Scientist: The target is a bacterial GNAT family acetyltransferase: MRQIEIVQAGIESLEMLMEWRMEVLRHVFVLPEDASIEELERANLRYYRQQIPQGGHVACFARVDGETVGCGGVCIYEEMPSPDNPNGRCAYLMNIYCREPYRHQGIGRVIVRWLVGQALDRGIKKIYLETTDSGRSLYKSVGFQEMKDMMHIVY

The starting minibinder is: DKEVEKYIKNFGKRIKKLLDNAEDPDIKEELDKLDKSFALYVKDLDEEEYPGIDQIMEIFKKKLKKLGYTVD

The two are predicted to dock like this:
């Protein structure tokens, strides 16, 4: 019976944050091994440096038996206040990832619930994300529902 | 400016010295992570970020205190 521990990661863990962010990017986008991602790496470094201390991003790691096996993050930002979202604050989950040996053991769900809890603790009720087909059932199990009223422009 | 840059440099040197002298493998591992994180934070740091530097340094100091070290 393994215990899953979620640990919040601040700027004091920036090296680890960058390591895992780059791992996620390479796996999710299926980048060639020789692809240069230096510019993307610098952009993510600036994002973490700027957002984490200001409360604009909350990051975490999942640990099992003292080993870091997964990560997650929530981007926190503002939109115009409205009756549906009076304080105008938004939370957008990103970087949800678990290394392959540890998948399908409930770790992703624990990460997502923890991140949703972080948003709720901050008074943020407008919480959403983008998912693939493979992640859909996990997010539904946490309480996420499909949004049909979103549009984007492709250039 | 020069005083902030000296503060950052000296703090980085302190972390490296603590890392070099640490005997406990778990403490040494934590100090290594902290050293690398600090180096990444200060890399390409803009002077516009200097006014907020004390808050950031307190975060790193808090971690050192949790590892058992005294800090100013």
């Amino acid at each position: 019976m393994r215990q899953i521990e979620i640990v919040q990661a601040g700027i004091e863990s920036l090296e680890m944050l960058m390591e895992w962010r780059m791992e996620v990017l390479r796996h999710v986008f299926v980048l060639p091994e020789d692809a240069s991602i230096e510019e993307l790496e610098r952009a993510n470094l600036r994002y973490y440096r700027q957002q984490i201390p200001q409360g604009g991003h909350v990051a975490c790691f999942a640990r099992v038996d003292g080993e870091t096996v997964g990560c997650g993050g929530v981007c926190i930002y503002e939109e115009m206040p409205s009756p549906d979202n009076p304080n105008g604050r938004c939370a957008y989950l990103m970087n949800i990832y678990c290394r392959e040996p540890y998948r399908h053991q409930g770790i992703g769900r624990v990460i997502v619930r923890w991140l949703v809890g972080q948003a709720l603790d901050r008074g943020i009720k407008k919480i959403y994300l983008e998912t693939t087909d493979s992640g859909r059932s996990l997010y539904k199990s946490v309480g996420f529902q499909e949004m049909k009223d979103m549009m984007h422009i492709v250039y | 400016d020069k005083e902030v840059e000296k503060y950052i440099k000296n703090f980085g040197k302190r972390i490296k010295k603590l890392l070099d002298n640490a005997e406990d493998p778990d403490i040494k591992e934590e100090l290594d992570k902290l050293d690398k994180s600090f180096a990444l934070y200060v890399k390409d740091l803009d002077e516009e970020e200097y006014p907020g530097i004390d808050q950031i340094m307190e975060i790193f100091k808090k971690k050192l205190k949790k590892l058992g070290y005294t800090v100013d």

Where do they meet?

Colleague: At target loop residues I11, E12 and S13, and helical residues including L14, E15, R49 and P53. On binder helix 2, S37 hydrogen-bonds to the target backbone, L40 rests against L14 and E15, and Y41 touches I11, L14 and R49. Helix 3 covers I11, E12 and P53. All structures and outcomes here are computed, and none is measured. The best design so far is our reference.

Scientist: Would S37N, Y41P, Q55M and F60L leave binding unaffected?

Colleague: No, predicted binding drops sharply, with no reliable placement on the target. Binder S37 hydrogen-bonds to the backbone of target E12, L14 and E15, where asparagine may not fit. Proline could also disrupt helix 2, so the blame is uncertain.

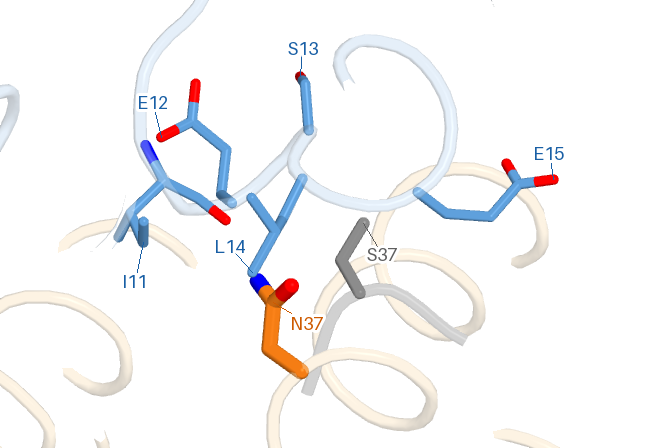
S37N overlaid on the reference pose near target E12, L14 and E15, with the old side chain gray, the new orange and target residues blue. These views use one predicted model apiece and draw its polar contacts as dashes; some don't hold up in repeat predictions, and the text doesn't count them.

Scientist: Give me a call on K33E, Y41F, K43M and L45Y: keep, cut or indifferent?

Colleague: Indifferent; predicted binding is about flat, so the reference stays. Binder F41 retains the tyrosine's packing against target I11, L14 and R49, suggesting the hydroxyl is dispensable. New hydrogen bonds to R49 may be offset by binder E33 sitting near the like-charged target E15.

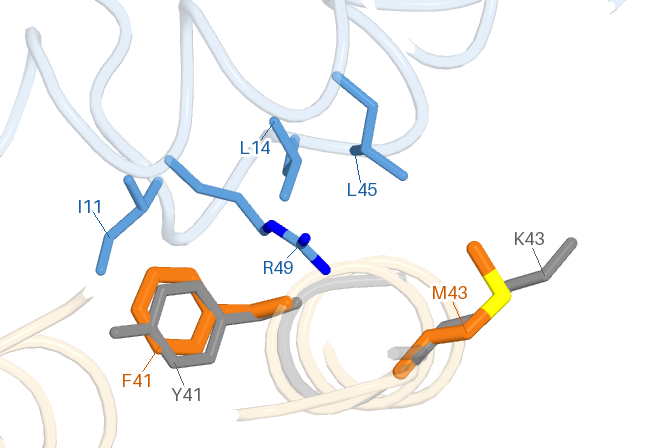
Y41F and K43M beside target I11, L14, L45 and R49.

Scientist: Do S37H, L40F, K43Q and I59L compromise recognition?

Colleague: Yes, severely in the prediction, which finds no convincing complex. Binder S37 and L40 both lie against target L14 and E15, and two rings may overcrowd that spot.

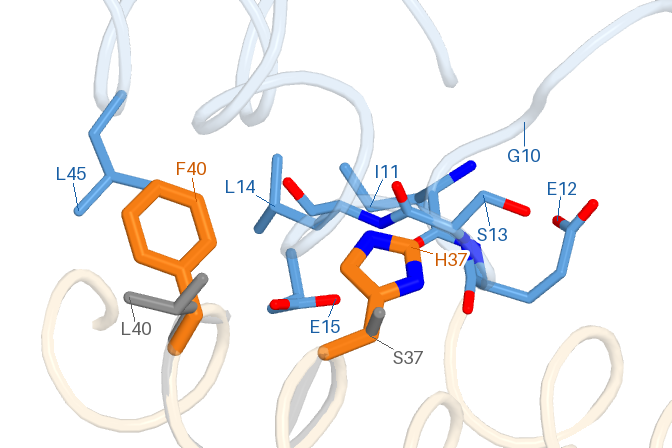
L40F and S37H overlaid on the reference pose near target E12, L14 and E15.

Scientist: Before I order Y41F, K43R, L45I and E49R, do they hurt binding?

Colleague: Yes, modelled binding suffers badly and the pose becomes uncertain. Y41F was tolerated earlier, which points toward the others. E49R replaces an acid near target R49 with a positive charge, so repulsion is plausible.

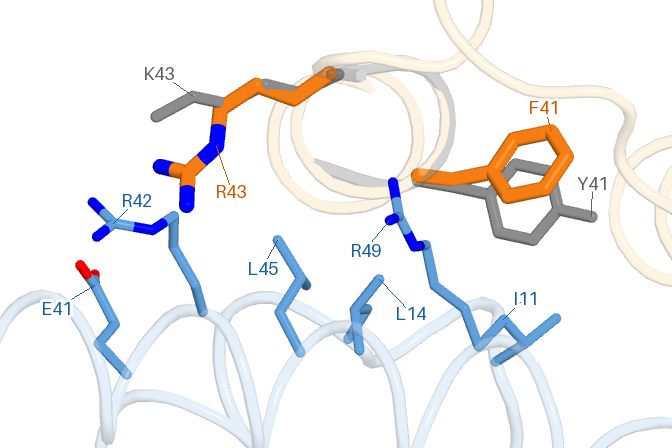
Y41F and K43R with target I11, L14, L45 and R49.

Scientist: What's the effect of K36R, Y41E, E49D and I59W?

Colleague: Negative, strongly so in the prediction, with no dependable docking. Y41E puts a charge where a ring covered hydrophobic target I11 and L14, while I59W adds bulk against I11. Either could be costly.

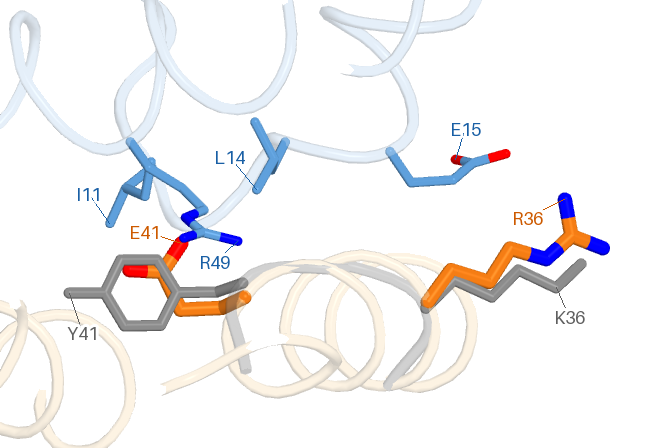
Y41E and K36R overlaid on the reference pose by target I11, L14, E15 and R49.

Scientist: Imagine a candidate differing only by K6R, K36R and L45P. How does its affinity compare?

Colleague: Lower predicted affinity, and an unsettled pose. Binder K36 touched target E15, which arginine should also suit. Proline might distort the binder loop beside target R49, but the contacts don't settle it.

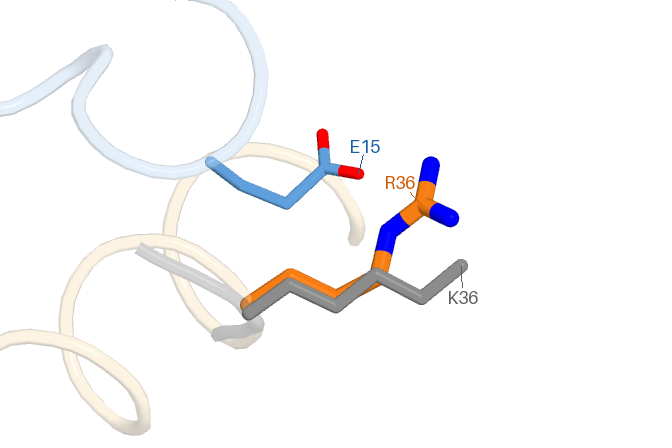
K36R next to target E15.

Scientist: Is it true that R14Q, E29K and Q55K leave binding unchanged?

Colleague: No, computed binding drops, and no trustworthy pose emerges. Binder R14 and E29 had no lasting target contacts and Q55 only grazed target P53, so the interface offers little explanation.

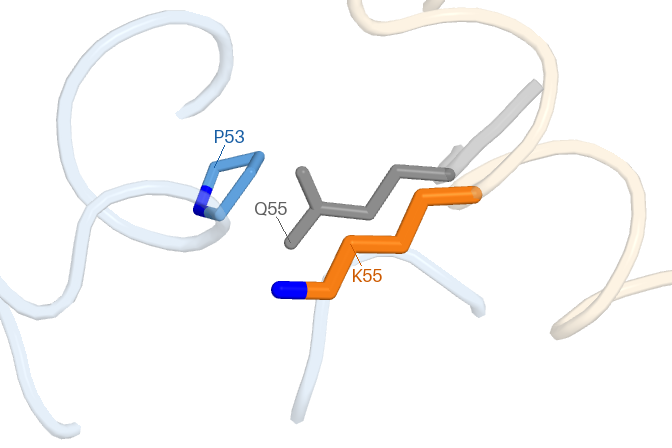
Q55K beside target P53.

Scientist: Keep, cut or indifferent on L40K, Y41H and L45F?

Colleague: Cut; predicted binding worsens greatly, without a credible binding arrangement. Binder L40 and Y41 both covered target L14, and more polar replacements probably suit that hydrophobic surface poorly.

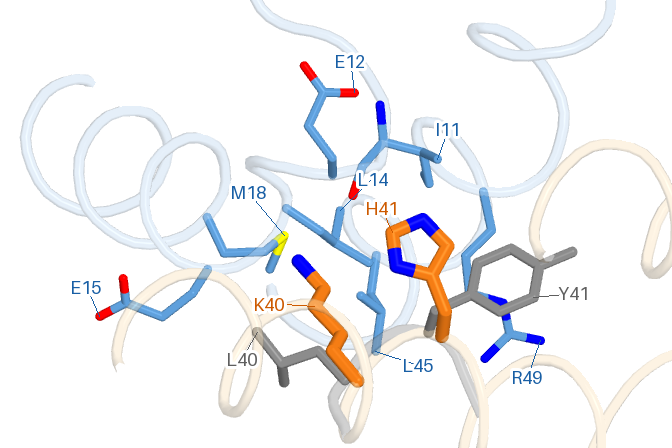
Y41H and L40K overlaid on the reference pose around target I11, L14, E15 and R49.

Scientist: Is recognition compromised by D46E, G52L and I56V?

Colleague: No, predicted recognition improves greatly, and this becomes the reference. Binder G52 had no steady contact, whereas leucine packs against target Q50 and Q54. Binder V56 touches target I11 as well as P53, and E46 just reaches target R46. Broader coverage by helix 3 plausibly helps, and leucine favors a helix more than glycine does, though no substitution is isolated.

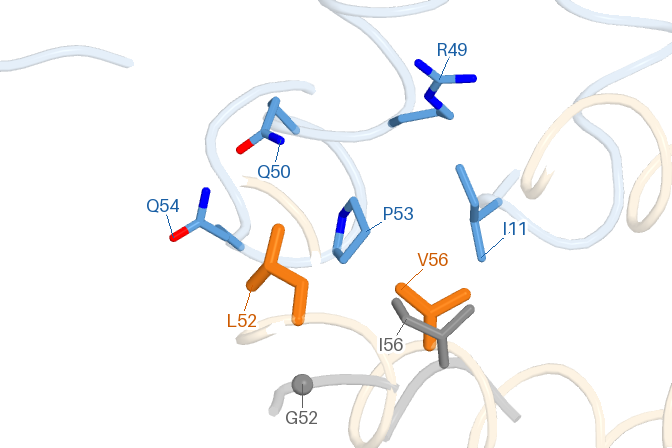
I56V and G52L against target I11, Q50, P53 and Q54.

Scientist: Before D20E, Q55K and D72P go on the order sheet, do they hurt?

Colleague: No, they're predicted to be essentially neutral, and we don't carry them forward. Binder K55 keeps the glutamine's hydrogen bond to the target P53 backbone and adds packing there, while binder E49 loses contact with target Q50. The other two positions stay off the interface.

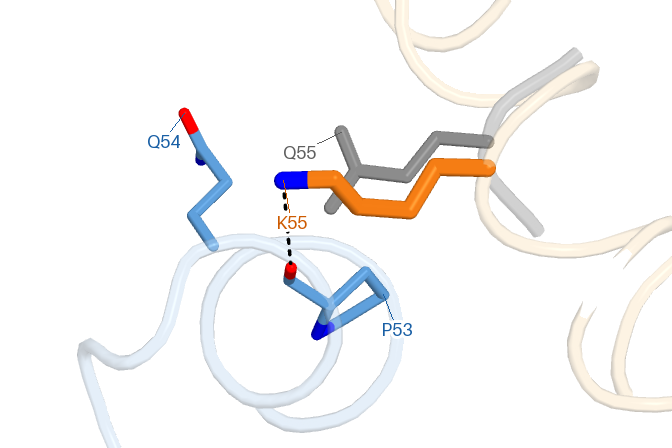
Q55K near target P53 and Q54.

Scientist: A verdict on the effect of K33H, L45Y, E49S and L52I?

Colleague: Negative, as modelled. Binder S49 gives up the glutamate's salt bridge to target R49, and Y45 loses the leucine's packing there. Binder I52 trades target Q50 for P53. Gains at target E15, a hydrogen bond from H33 and a salt bridge from K36, apparently don't compensate.

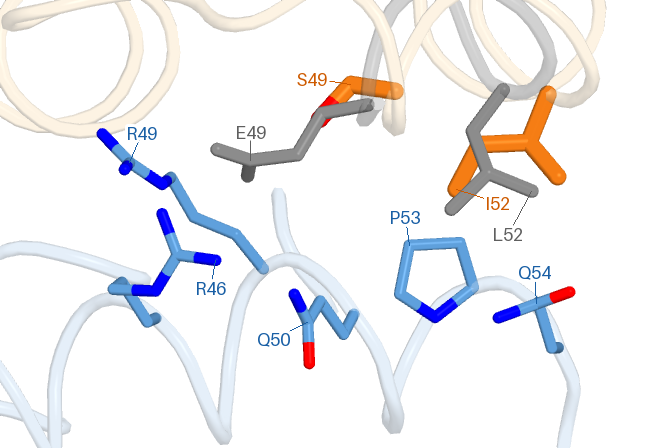
L52I and E49S facing target R49, Q50, P53 and Q54.

Scientist: Suppose only L34F, L40F, D44T and E46A differ from the reference. What happens to affinity?

Colleague: It's predicted to be much lower, with no clear docking position. L40F again appears in a large loss, perhaps crowding target L14 and E15. E46A also removes an acid near target R46.

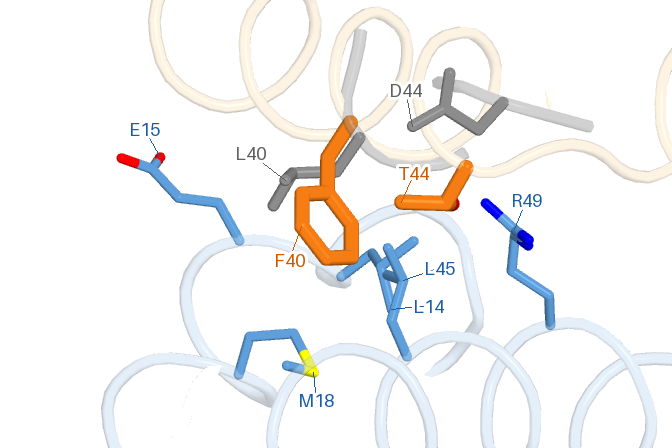
L40F and D44T overlaid on the reference pose near target L14, E15, L45 and R49.

Scientist: Would binding be unaffected by K13E, L34Y, D44T and L45V?

Colleague: No, predicted binding rises, giving a new reference. Binder D44 only brushed target R49; T44 makes a backbone hydrogen bond to it and packs against target L45. Binder Y34 keeps contact with target E12, and E46 gains a salt bridge to R49. These gains seem to outweigh hydrogen bonds lost from binder L40, K43 and Q55. So D44T alone is unlikely to explain the previous loss.

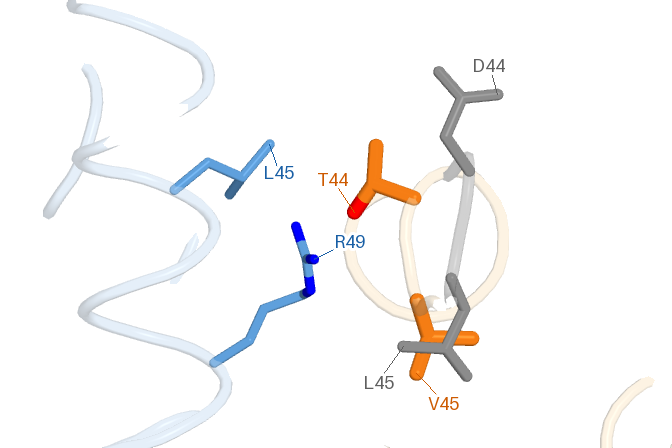
D44T and L45V beside target L45 and R49.

Scientist: Your call on L40F, E46D and F60L: keep, cut or indifferent?

Colleague: Cut; computed binding is far worse, and the placement is doubtful. Besides enlarging binder L40, this shortens the acid bridging target R46 and R49 and removes a ring from target I11 and E12. Any of those could contribute.

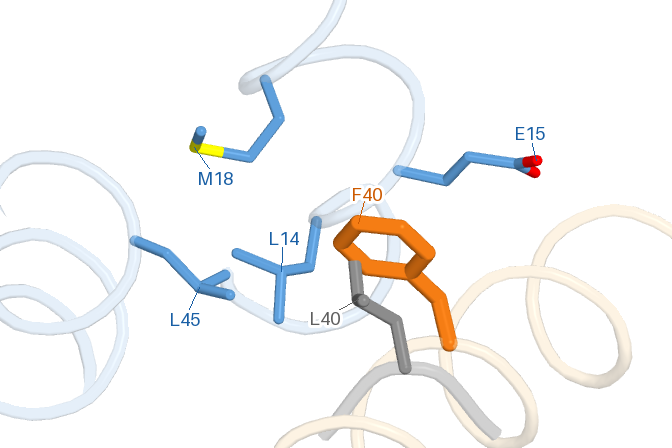
L40F among target L14, E15, M18 and L45.

Scientist: Do Q55K, M57I and I59T impair recognition?

Colleague: No, modelled recognition improves, and the reference takes all three. Binder K55 packs against target P53, which glutamine only skimmed. T59 keeps target I11 but loses P53, I57 stays off the interface, and binder E49 gains a hydrogen bond to target Q50. Q55K has now accompanied a loss, a tie and a gain, so I can't credit it alone.

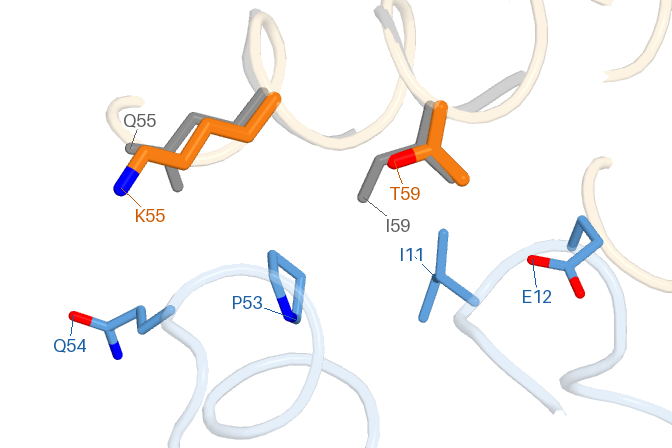
I59T and Q55K near target I11, E12, P53 and Q54.

Scientist: Before I order D20E, D32S and K63E, is there any harm to binding?

Colleague: Yes, predicted binding suffers heavily. Binder K63 lay against target E12, and glutamate puts two negative charges together. Binder L52 also loses target Q50. The other substitutions make no lasting target contact, so repulsion is the likeliest explanation.

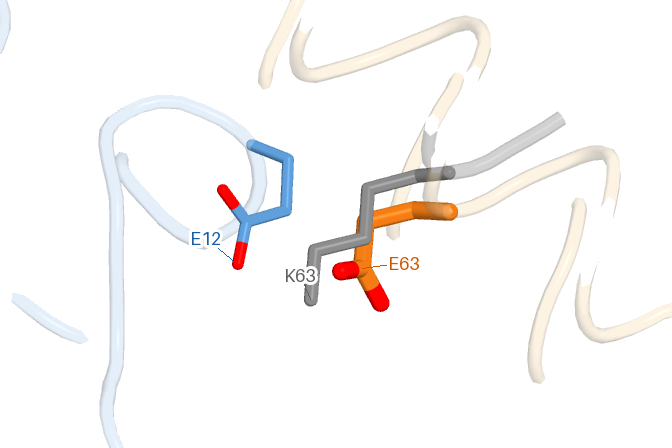
K63E beside target E12.

Scientist: Briefly, what's the effect of N10D, Y34L, K36R and K63E?

Colleague: Strongly negative in the prediction. Binder R36 gains a salt bridge to target E15, but E63 again sits by E12, which L34 scarcely reaches. Binder T44 loses its contacts with target L45 and R49, and E46 loses its bridge to R49. Small gains elsewhere seem insufficient.

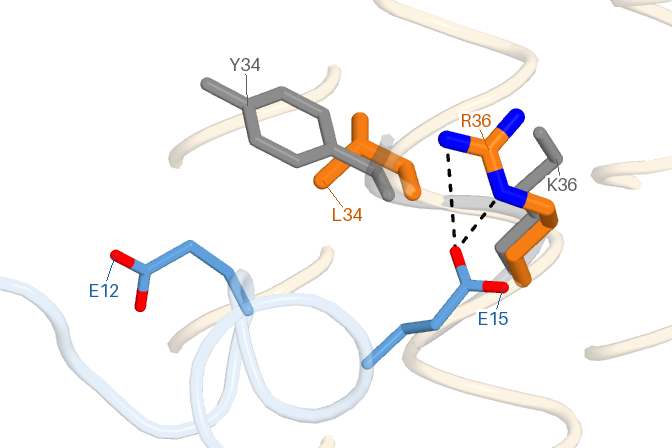
K36R and Y34L with target E12 and E15.

Scientist: Picture the reference with just K33L, K55R and K63E. How does affinity compare?

Colleague: Far lower predicted affinity, with no secure pose. Binder K33 only grazed the target, and K55 packed against target P53. K63E is common to three large losses, which supports repulsion from target E12, although it never appears alone.

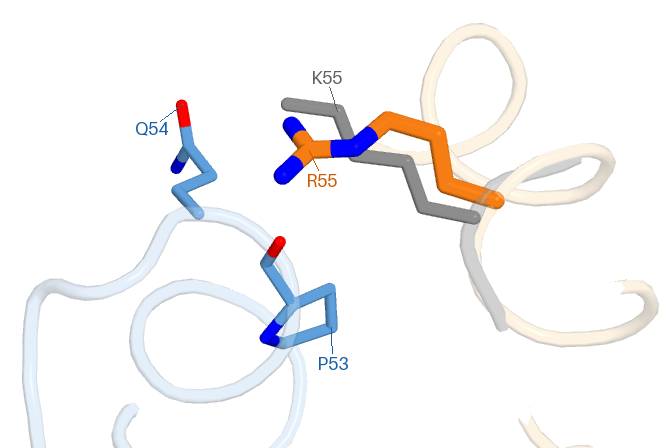
K55R overlaid on the reference pose near target P53 and Q54.

Scientist: Which design comes out best overall?

Colleague: The one carrying K13E, L34Y, D44T, L45V, D46E, G52L, Q55K, I56V, M57I and I59T. It has a confidently modelled interface and is predicted to bind far better than the start: DKEVEKYIKNFGERIKKLLDNAEDPDIKEELDKYDKSFALYVKTVEEEEYPLIDKVIETFKKKLKKLGYTVD

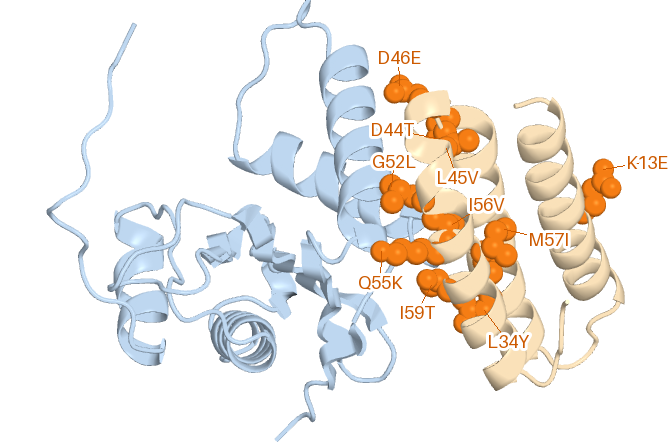
The final complex, with the target pale blue, the binder pale orange and side chains that differ from the start as orange spheres.

Scientist: So what does this target want from a binder?

Colleague: On binder helix 2, the predictions favor a small hydrogen-bonding S37 against the target backbone, leucine at 40 over target L14, and an aromatic ring at 41. They favor T44 beside target L45 and R49, and glutamates at binder 46 and 49 to pair with target R46 and R49. On helix 3, they favor L52 against target Q50 and Q54, V56 and F60 covering target I11, and K63 beside target E12.

They disfavor bulk at binder 37 and 40, charge at 40 or 41, loss of the acids facing the arginines, and especially an acid at 63. Because substitutions always come in groups, each preference remains an inference.